The target is a 4-oxalocrotonate tautomerase domain-containing protein from Maritalea, possibly just one domain of it. Its sequence is: MPLLHVKALPQSTQVNVPEVLRKTCIAIADAYGCPVEYVSATWQEIAPDHYVVGGQGGAVRQPTHTHPPVAELLCLKGKDEATIEATLQAAGQSLGEGLGLGGNVFVTYHQVGKGRIYDDGAVYK

The site is made largely of loops, with some helix and strand, and mixes hydrophobic, acidic and basic side chains. The binder is a 119-residue nanobody, which starts as: EVQLVESGGGVVQPGGSLRLSCAASGSISSIYSMAWYRQAPGKQRELVALIKKSGNTRSADSVKGRFTISRVNAKDTVYLQMNSLRPEDTALYYCYMFQIEDDDELFYWGQGTLVTVSS

The two are predicted to dock like this:
């Protein structure tokens, strides 16, 4: 049950964020090996000048080659290394293409163990 | 090697009913959700209905009010009651079960059962 959370500076007005997220969920599902119904994504806009890169300083809007959108991909523990790599690649490529940023995207993979998820009225072990 | 065994498919007239069933051939602990998918010729596989462990359900808009999903947790069995069948419901129907065990996400697919709605 992958969950992608993306934090990014304001994007170009030509970017359709909901559509980028939808296509990214499809790409993640295919690489991860689950139905797309089990993949979710959220988007949080970073206020202007609240994203600092030490060598670059703050930015007001999304630069093409710096201040990559920061995405956290939360998954259940238990996937093998090849699947994790493929899932990260799918997430990063889909976001980069949809946002017009190419490889200027940063994605981290985070694992949740048994007994650490509450969903649908229960804790799942 | 757990297998999902589907039954209840067949040929039926428009307006008729069928009940699909699916059971696991072995023990599947900690089943998170069960579902029915369908695939018509030349189309992508689509979700028909899903049921969570709590009994909460979700259905495709095209089948709401006509199809009902149910499950029996003690038997690892899922059912699809299909009423008011239409020609566009003709498809191969697949059983699906999602298991979470020891941090593993395990997905089980049945072989499919054919439903044909024609006069």
């Amino acid at each position: 049950m992958p969950l992608l959370h993306v934090k990014a500076l304001p994007q170009s007005t030509q970017v359709n964020v909901p559509e980028v997220l939808r296509k990214t969920c499809i790409a993640i599902a295919d690489a991860y090996g689950c139905p797309v119904e089990y993949v979710s994504a959220t988007w949080q806009e970073i206020a202007p000048d609240h994203y600092v890169v030490g060598g670059q300083g703050g930015a007001v809007r999304q630069p093409t080659h710096t201040h990559p959108p920061v995405a956290e991909l939360l998954c259940l523990k238990g996937k093998d290394e090849a699947t994790i790599e493929a899932t990260l690649q799918a997430a990063g490529q889909s976001l980069g293409e949809g946002l017009g940023l190419g490889g200027n995207v940063f994605v981290t993979y985070h694992q949740v163990g048994k007994g650490r998820i509450y969903d649908d009225g229960a804790v799942y072990k | 090697e757990v297998q999902l065994v589907e039954s209840g498919g067949g040929v039926v007239q428009p307006g008729g009913s069928l009940r699909l069933s699916c059971a696991a051939s072995g023990s599947i602990s900690s089943i998170y959700s069960m579902a029915w998918y369908r695939q018509a010729p030349g189309k992508q596989r689509e979700l028909v209905a899903l049921i969570k462990k709590s009994g909460n359900t979700r259905s495709a808009d095209s089948v709401k009010g006509r199809f009902t999903i149910s499950r029996v947790n003690a038997k690892d069995t899922v059912y699809l009651q299909m009423n008011s069948l239409r020609p566009e419901d003709t498809a191969l129907y697949y059983c699906y079960m999602f298991q979470i065990e020891d941090d593993d996400e395990l997905f089980y697919w049945g072989q499919g059962t054919l439903v044909t709605v024609s006069s």

Numbering runs sequentially along each chain rather than by an antibody scheme. Every structure and every verdict on binding here is computed, not measured.

Would the Asp103→Ala variant, altered in the binder's CDR3, bind less well than the starting design?

Result: No, it is predicted to bind better, and it becomes the current lead. Both residues rest against the target's Lys77, Gly113 and Lys114. Aspartate hydrogen-bonds to the Lys114 backbone, whereas alanine forms a backbone hydrogen bond with Gly78. Despite the nearby lysines, aspartate makes no salt bridge, so partly burying its charge may cost more than it returns.

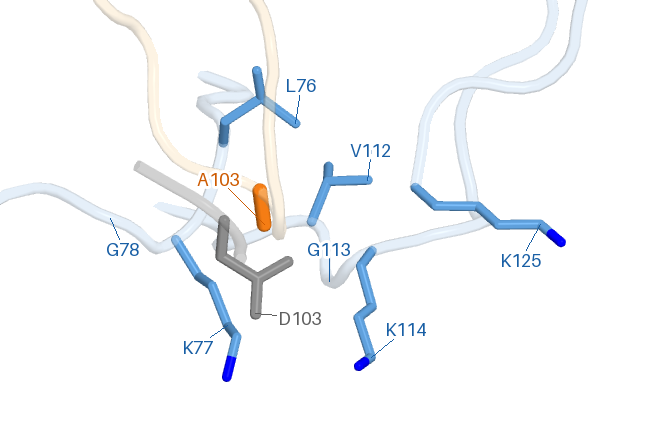
Asp103→Ala near target Lys77, Gly78 and Lys114, with the old side chain gray, the new one orange and target residues blue. Only one of the repeated predictions is pictured each time, with dashes for its possible hydrogen bonds; only those that persist from model to model count as bonds in the text.

Is Tyr32→Asp, in CDR1, bad news for binding?

Result: Yes, the prediction is weaker binding. The binder's tyrosine lies against the target's Met1, Tyr38, Asp119 and Tyr124 and hydrogen-bonds to Asp119. Aspartate keeps only the Tyr124 contact. It probably fills too little space, and it brings negative charge toward an acidic residue.

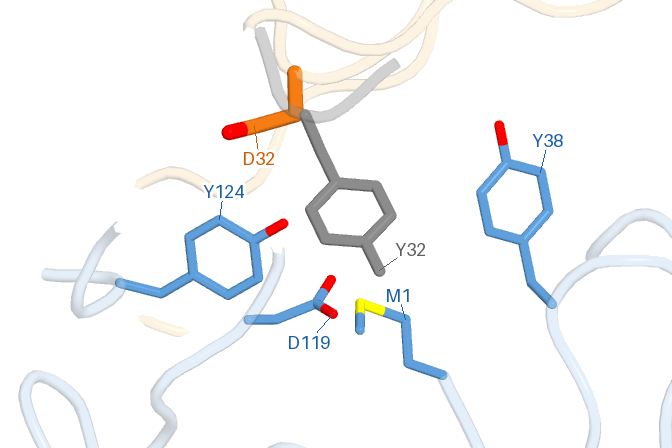
Binder Tyr32→Asp with target Met1, Tyr38, Asp119 and Tyr124.

Do Lys53→Asn in CDR2 and Ala103→Asp together make the binder less effective?

Result: Yes, less effective in the model. Lys53 only grazes the target's Asp120 and Tyr124, and asparagine grazes Tyr124 alone. Binder Ser54 loses a backbone hydrogen bond to Asp120, while position 103 returns to its original contacts. Undoing the first step could account for the decline, so the effect of Asn53 stays uncertain.

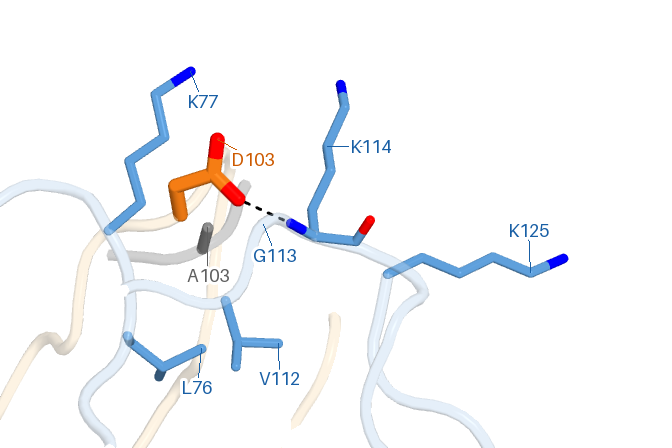
Ala103→Asp beside target Lys77, Gly113 and Lys114.

Should Phe98→Thr, in CDR3, be rated positive, negative or null for affinity?

Result: Negative, by prediction. The phenyl ring presses on the target's Met1 and Tyr38, while threonine scarcely reaches Tyr38. New contacts farther along CDR3 apparently cannot make up for the lost hydrophobic surface.

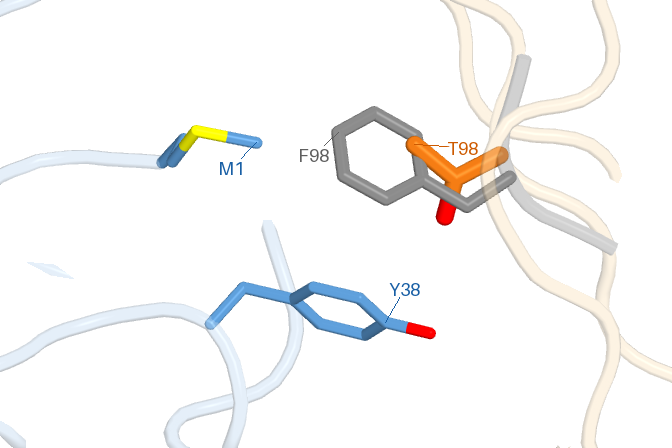
Phe98→Thr with target Met1 and Tyr38.

What does Ser33→Glu, in CDR1, do to complex formation?

Result: Complex formation is predicted to be disfavoured. Glutamate keeps serine's hydrogen bond to target Tyr38 and also leans on that ring, and binder Tyr96 gains a hydrogen bond to it. However, binder Tyr32 and Leu50 lose touch with Tyr38, and Leu47 with target Glu37. The longer, charged side chain seems to disturb its neighbours' fit.

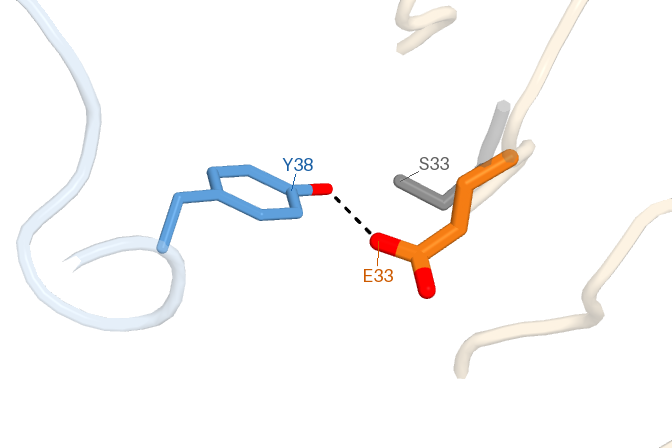
Ser33→Glu next to target Tyr38.

How should a variant with Lys52→Arg in CDR2 and Asp104→Ser in CDR3 rank against the current lead?

Result: Above it in predicted binding, so both substitutions are carried forward. Lysine forms a salt bridge with target Asp119, while arginine's broad guanidinium group bridges to both Asp119 and Asp120, although binder Asn56 loses its hydrogen bond to Asp120. Position 104 just brushes target Gly78 either way. The added salt bridge is a plausible cause, but neither substitution is tested alone.

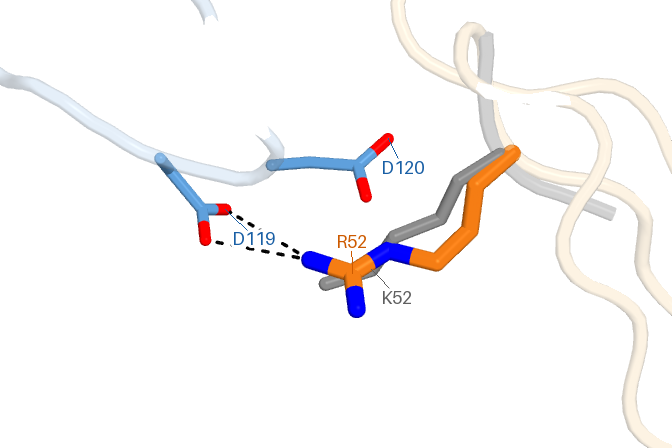
Lys52→Arg with target Asp119 and Asp120.

Would Ala103→Asp on its own weaken this lead's binding?

Result: Yes, binding is expected to weaken. Alanine here contacts the target's Lys77, Gly113 and Lys114, and its backbone hydrogen-bonds to that of Lys125. Aspartate bonds to the Lys114 backbone but nestles only against Lys77, and both it and binder Asp102 lose their backbone links to Lys125. The small, neutral residue appears to let the loop settle better.

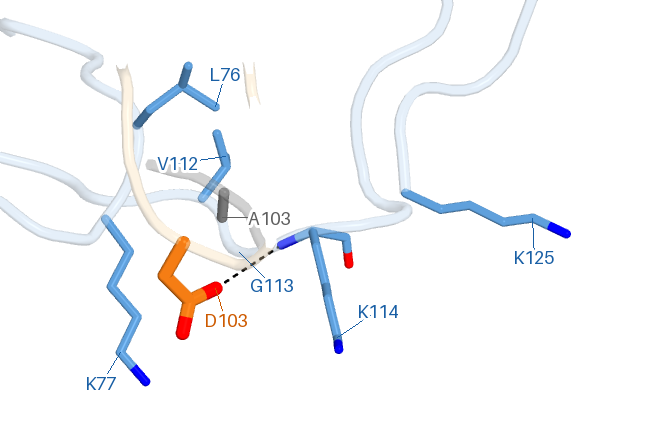
Ala103→Asp among target Lys77, Gly113, Lys114 and Lys125.

Are Phe98→Asn and Glu105→Arg, both in CDR3, bad news for the binder?

Result: Yes, predicted binding is far worse. In the lead, Phe98 covers target Met1 and Tyr38, while Glu105 hydrogen-bonds to the target's Met1 backbone and Tyr32 and lies against that tyrosine and Leu76. The variant cannot be placed reliably, so its contacts are unknown. Losing the ring and reversing the charge could both contribute.

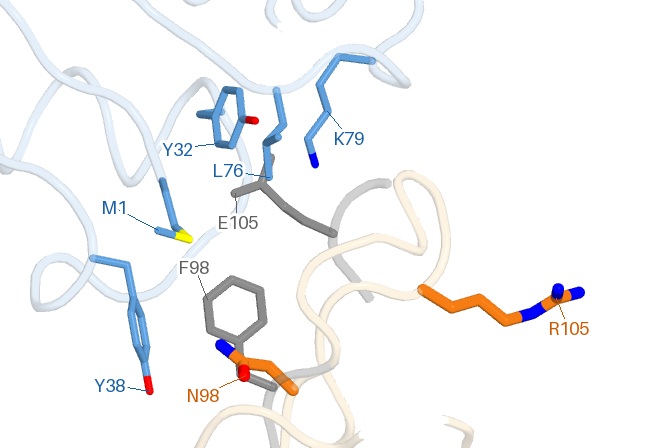
Phe98→Asn and Glu105→Arg, laid onto the earlier design's pose, with target Met1, Tyr32, Tyr38 and Leu76.

Do Leu50→Gly and Arg52→Ser, both in CDR2, leave the binder less effective?

Result: Yes, much less effective by computation. Leucine rests on target Tyr38, whereas glycine makes no lasting contact. Serine offers a hydrogen bond to target Asp120 in place of arginine's salt bridges, and binder Ala103 loses its link to Lys125. Hydrophobic packing and charge pairing go together, so their shares cannot be separated.

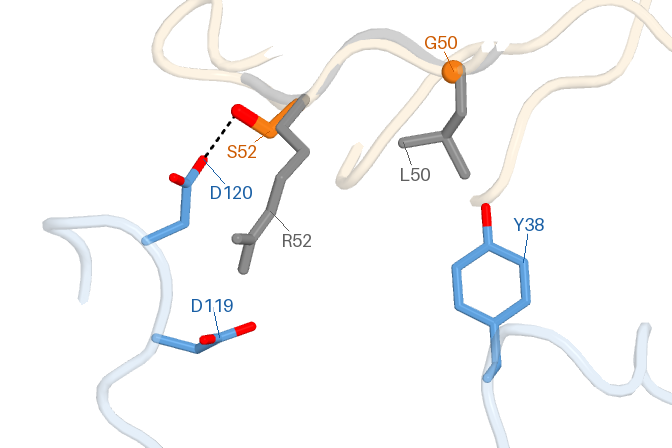
Leu50→Gly and Arg52→Ser with target Tyr38, Asp119 and Asp120.

Is Phe107→Tyr, in CDR3, positive, negative or null for affinity?

Result: Null, as predicted here, and the lead keeps phenylalanine. That ring touches the target's Cys34 and Pro35, while tyrosine touches only Cys34. The added hydroxyl finds no hydrogen-bond partner on the target, and losing Pro35 carries no evident cost.

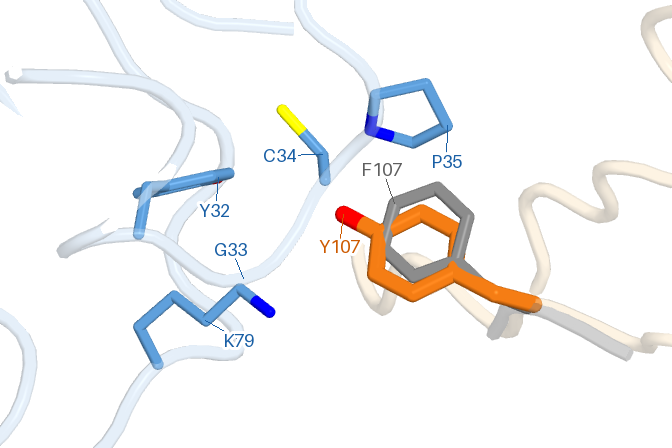
Phe107→Tyr beside target Cys34 and Pro35.

How does Glu105→Pro affect complex formation?

Result: The model disfavours the complex. Proline still sits against the target's Tyr32 and Leu76 but cannot make glutamate's hydrogen bonds to Tyr32 and the Met1 backbone. Binder Asp102 gains a salt bridge to Lys77, while Phe107 slips off Pro35. The missing hydrogen bonds probably matter, though proline's rigid backbone may also reshape the loop.

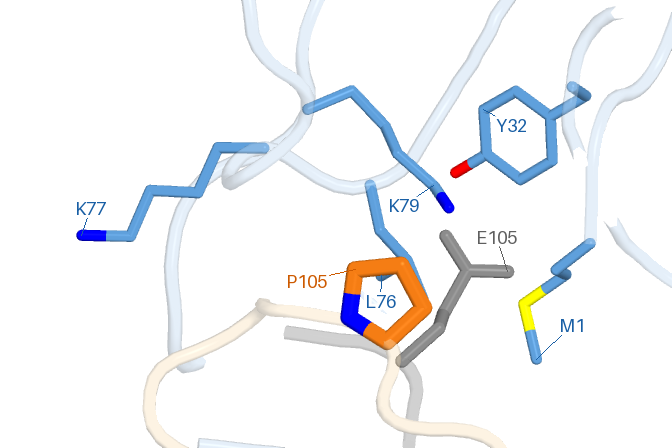
Glu105→Pro with target Met1, Tyr32 and Leu76.

Where should Asn56→Tyr, in CDR2, rank against the current lead?

Result: Below it in modelled binding. Asparagine is only marginally in contact with target Asp120, and tyrosine finds no stable partner. Meanwhile, binder Arg52 loses its salt bridge to Asp120, and Leu50 its contact with Tyr38. The bulky ring may do its harm indirectly, by displacing useful neighbours.

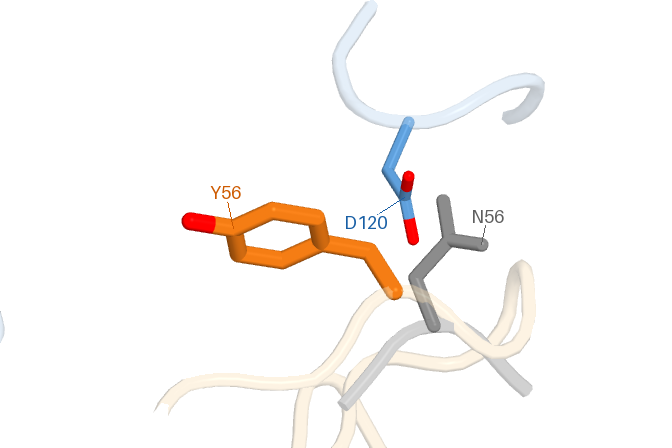
Asn56→Tyr near target Asp120.

Would a variant with Arg52→Pro and Glu105→Ser bind less well than the current lead?

Result: Yes, far less well according to the prediction, and no trustworthy arrangement of the complex emerges. Proline has no charge to pair with target Asp119 and Asp120, and serine is probably too short for glutamate's hydrogen bonds to target Met1 and Tyr32. Either change, or both, could be responsible.

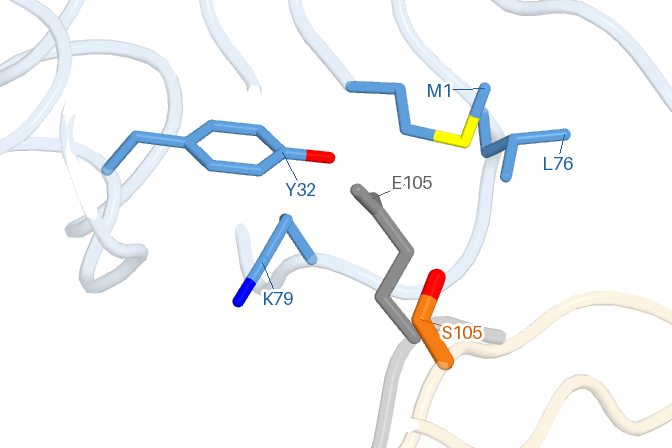
Glu105→Ser, laid onto the earlier design's pose, with target Met1, Tyr32 and Leu76.

Is Phe107→Lys bad news for binding?

Result: Yes, computed binding falls. Lysine contacts the target's Gly33 and Cys34 instead of Cys34 and Pro35, and its positive charge comes close to target Lys79. Binder Ala103 also loses contact with Lys77. Repulsion between like charges is a reasonable explanation.

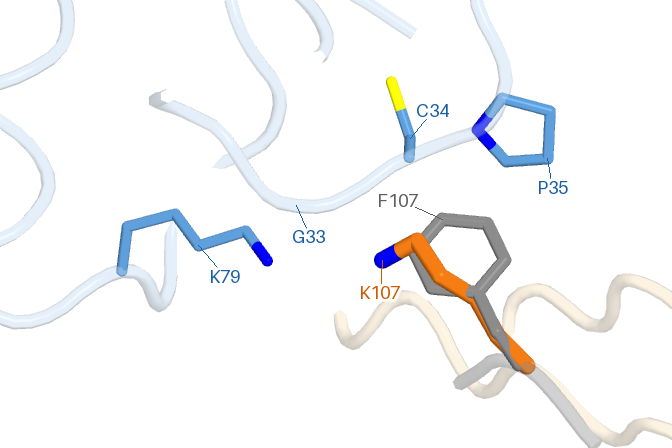
Phe107→Lys with target Gly33, Cys34, Pro35 and Lys79.

Does Phe107→His make the binder less effective?

Result: No, it is predicted to be more effective, and it becomes the current lead. Histidine keeps target Cys34 and gives up Pro35, exactly as tyrosine does, so the contacts do not explain the gain. A smaller, polar and mostly uncharged ring may simply suit this spot.

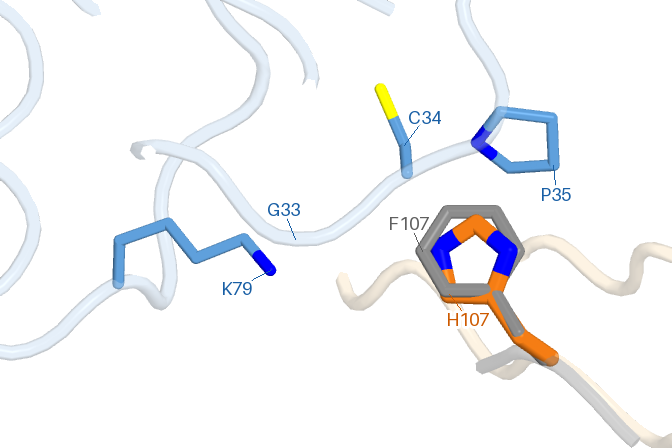
Phe107→His beside target Cys34 and Pro35.

Should Ile100→Leu, in CDR3, count as positive, negative or null for affinity?

Result: Strongly negative, by prediction. Isoleucine fits against the target's Met1, Leu76 and Tyr124, but leucine retains only Tyr124, and binder Ala103 loses Lys77. The two side chains are isomers, so shape, particularly isoleucine's branch next to the backbone, is the likely distinction.

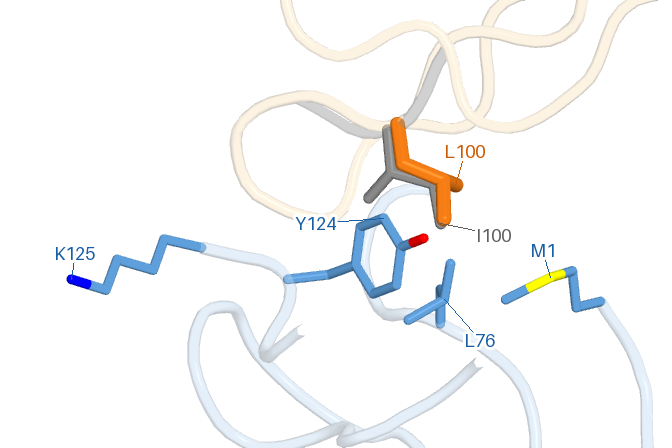
Ile100→Leu among target Met1, Leu76 and Tyr124.

The best design overall carries Lys52→Arg, Asp103→Ala, Asp104→Ser and Phe107→His. It is predicted to bind far better than the starting design, with a confidently modelled interface. Its sequence is: EVQLVESGGGVVQPGGSLRLSCAASGSISSIYSMAWYRQAPGKQRELVALIRKSGNTRSADSVKGRFTISRVNAKDTVYLQMNSLRPEDTALYYCYMFQIEDASELHYWGQGTLVTVSS

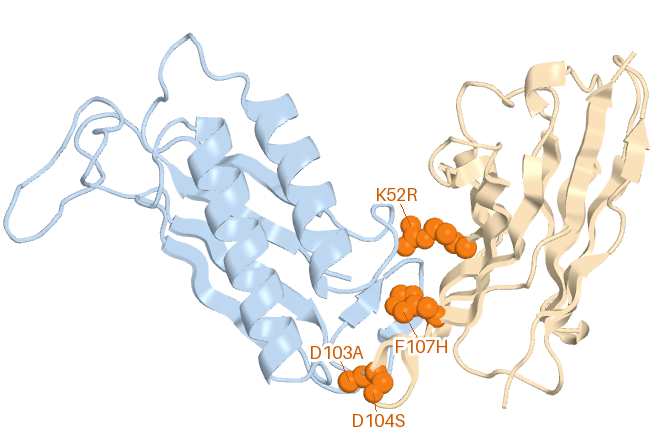
The whole final complex, with the target pale blue, the binder pale orange and side chains that differ from the start as orange spheres.

What, then, does this target want? The predictions favour close hydrophobic packing around its Met1, Tyr38, Leu76 and Tyr124, supplied by aromatic rings at binder positions 32 and 98 and by isoleucine specifically at 100. Binder Leu50 adds to the cover on Tyr38, and a small serine at 33 hydrogen-bonds to it.

Among the polar contacts, they favour glutamate at binder position 105, bonded to the target's Met1 backbone and Tyr32. The preferred designs also have arginine at 52 facing target Asp119 and Asp120, though that evidence comes from paired substitutions. Alanine is favoured at binder position 103, and histidine is the best of the residues tried at 107.

They argue against shrinking the aromatic anchors, adding bulk at 33 or 56, placing aspartate at 32 or 103, putting proline at 105, or bringing a positive charge at 107 close to the target's Lys79.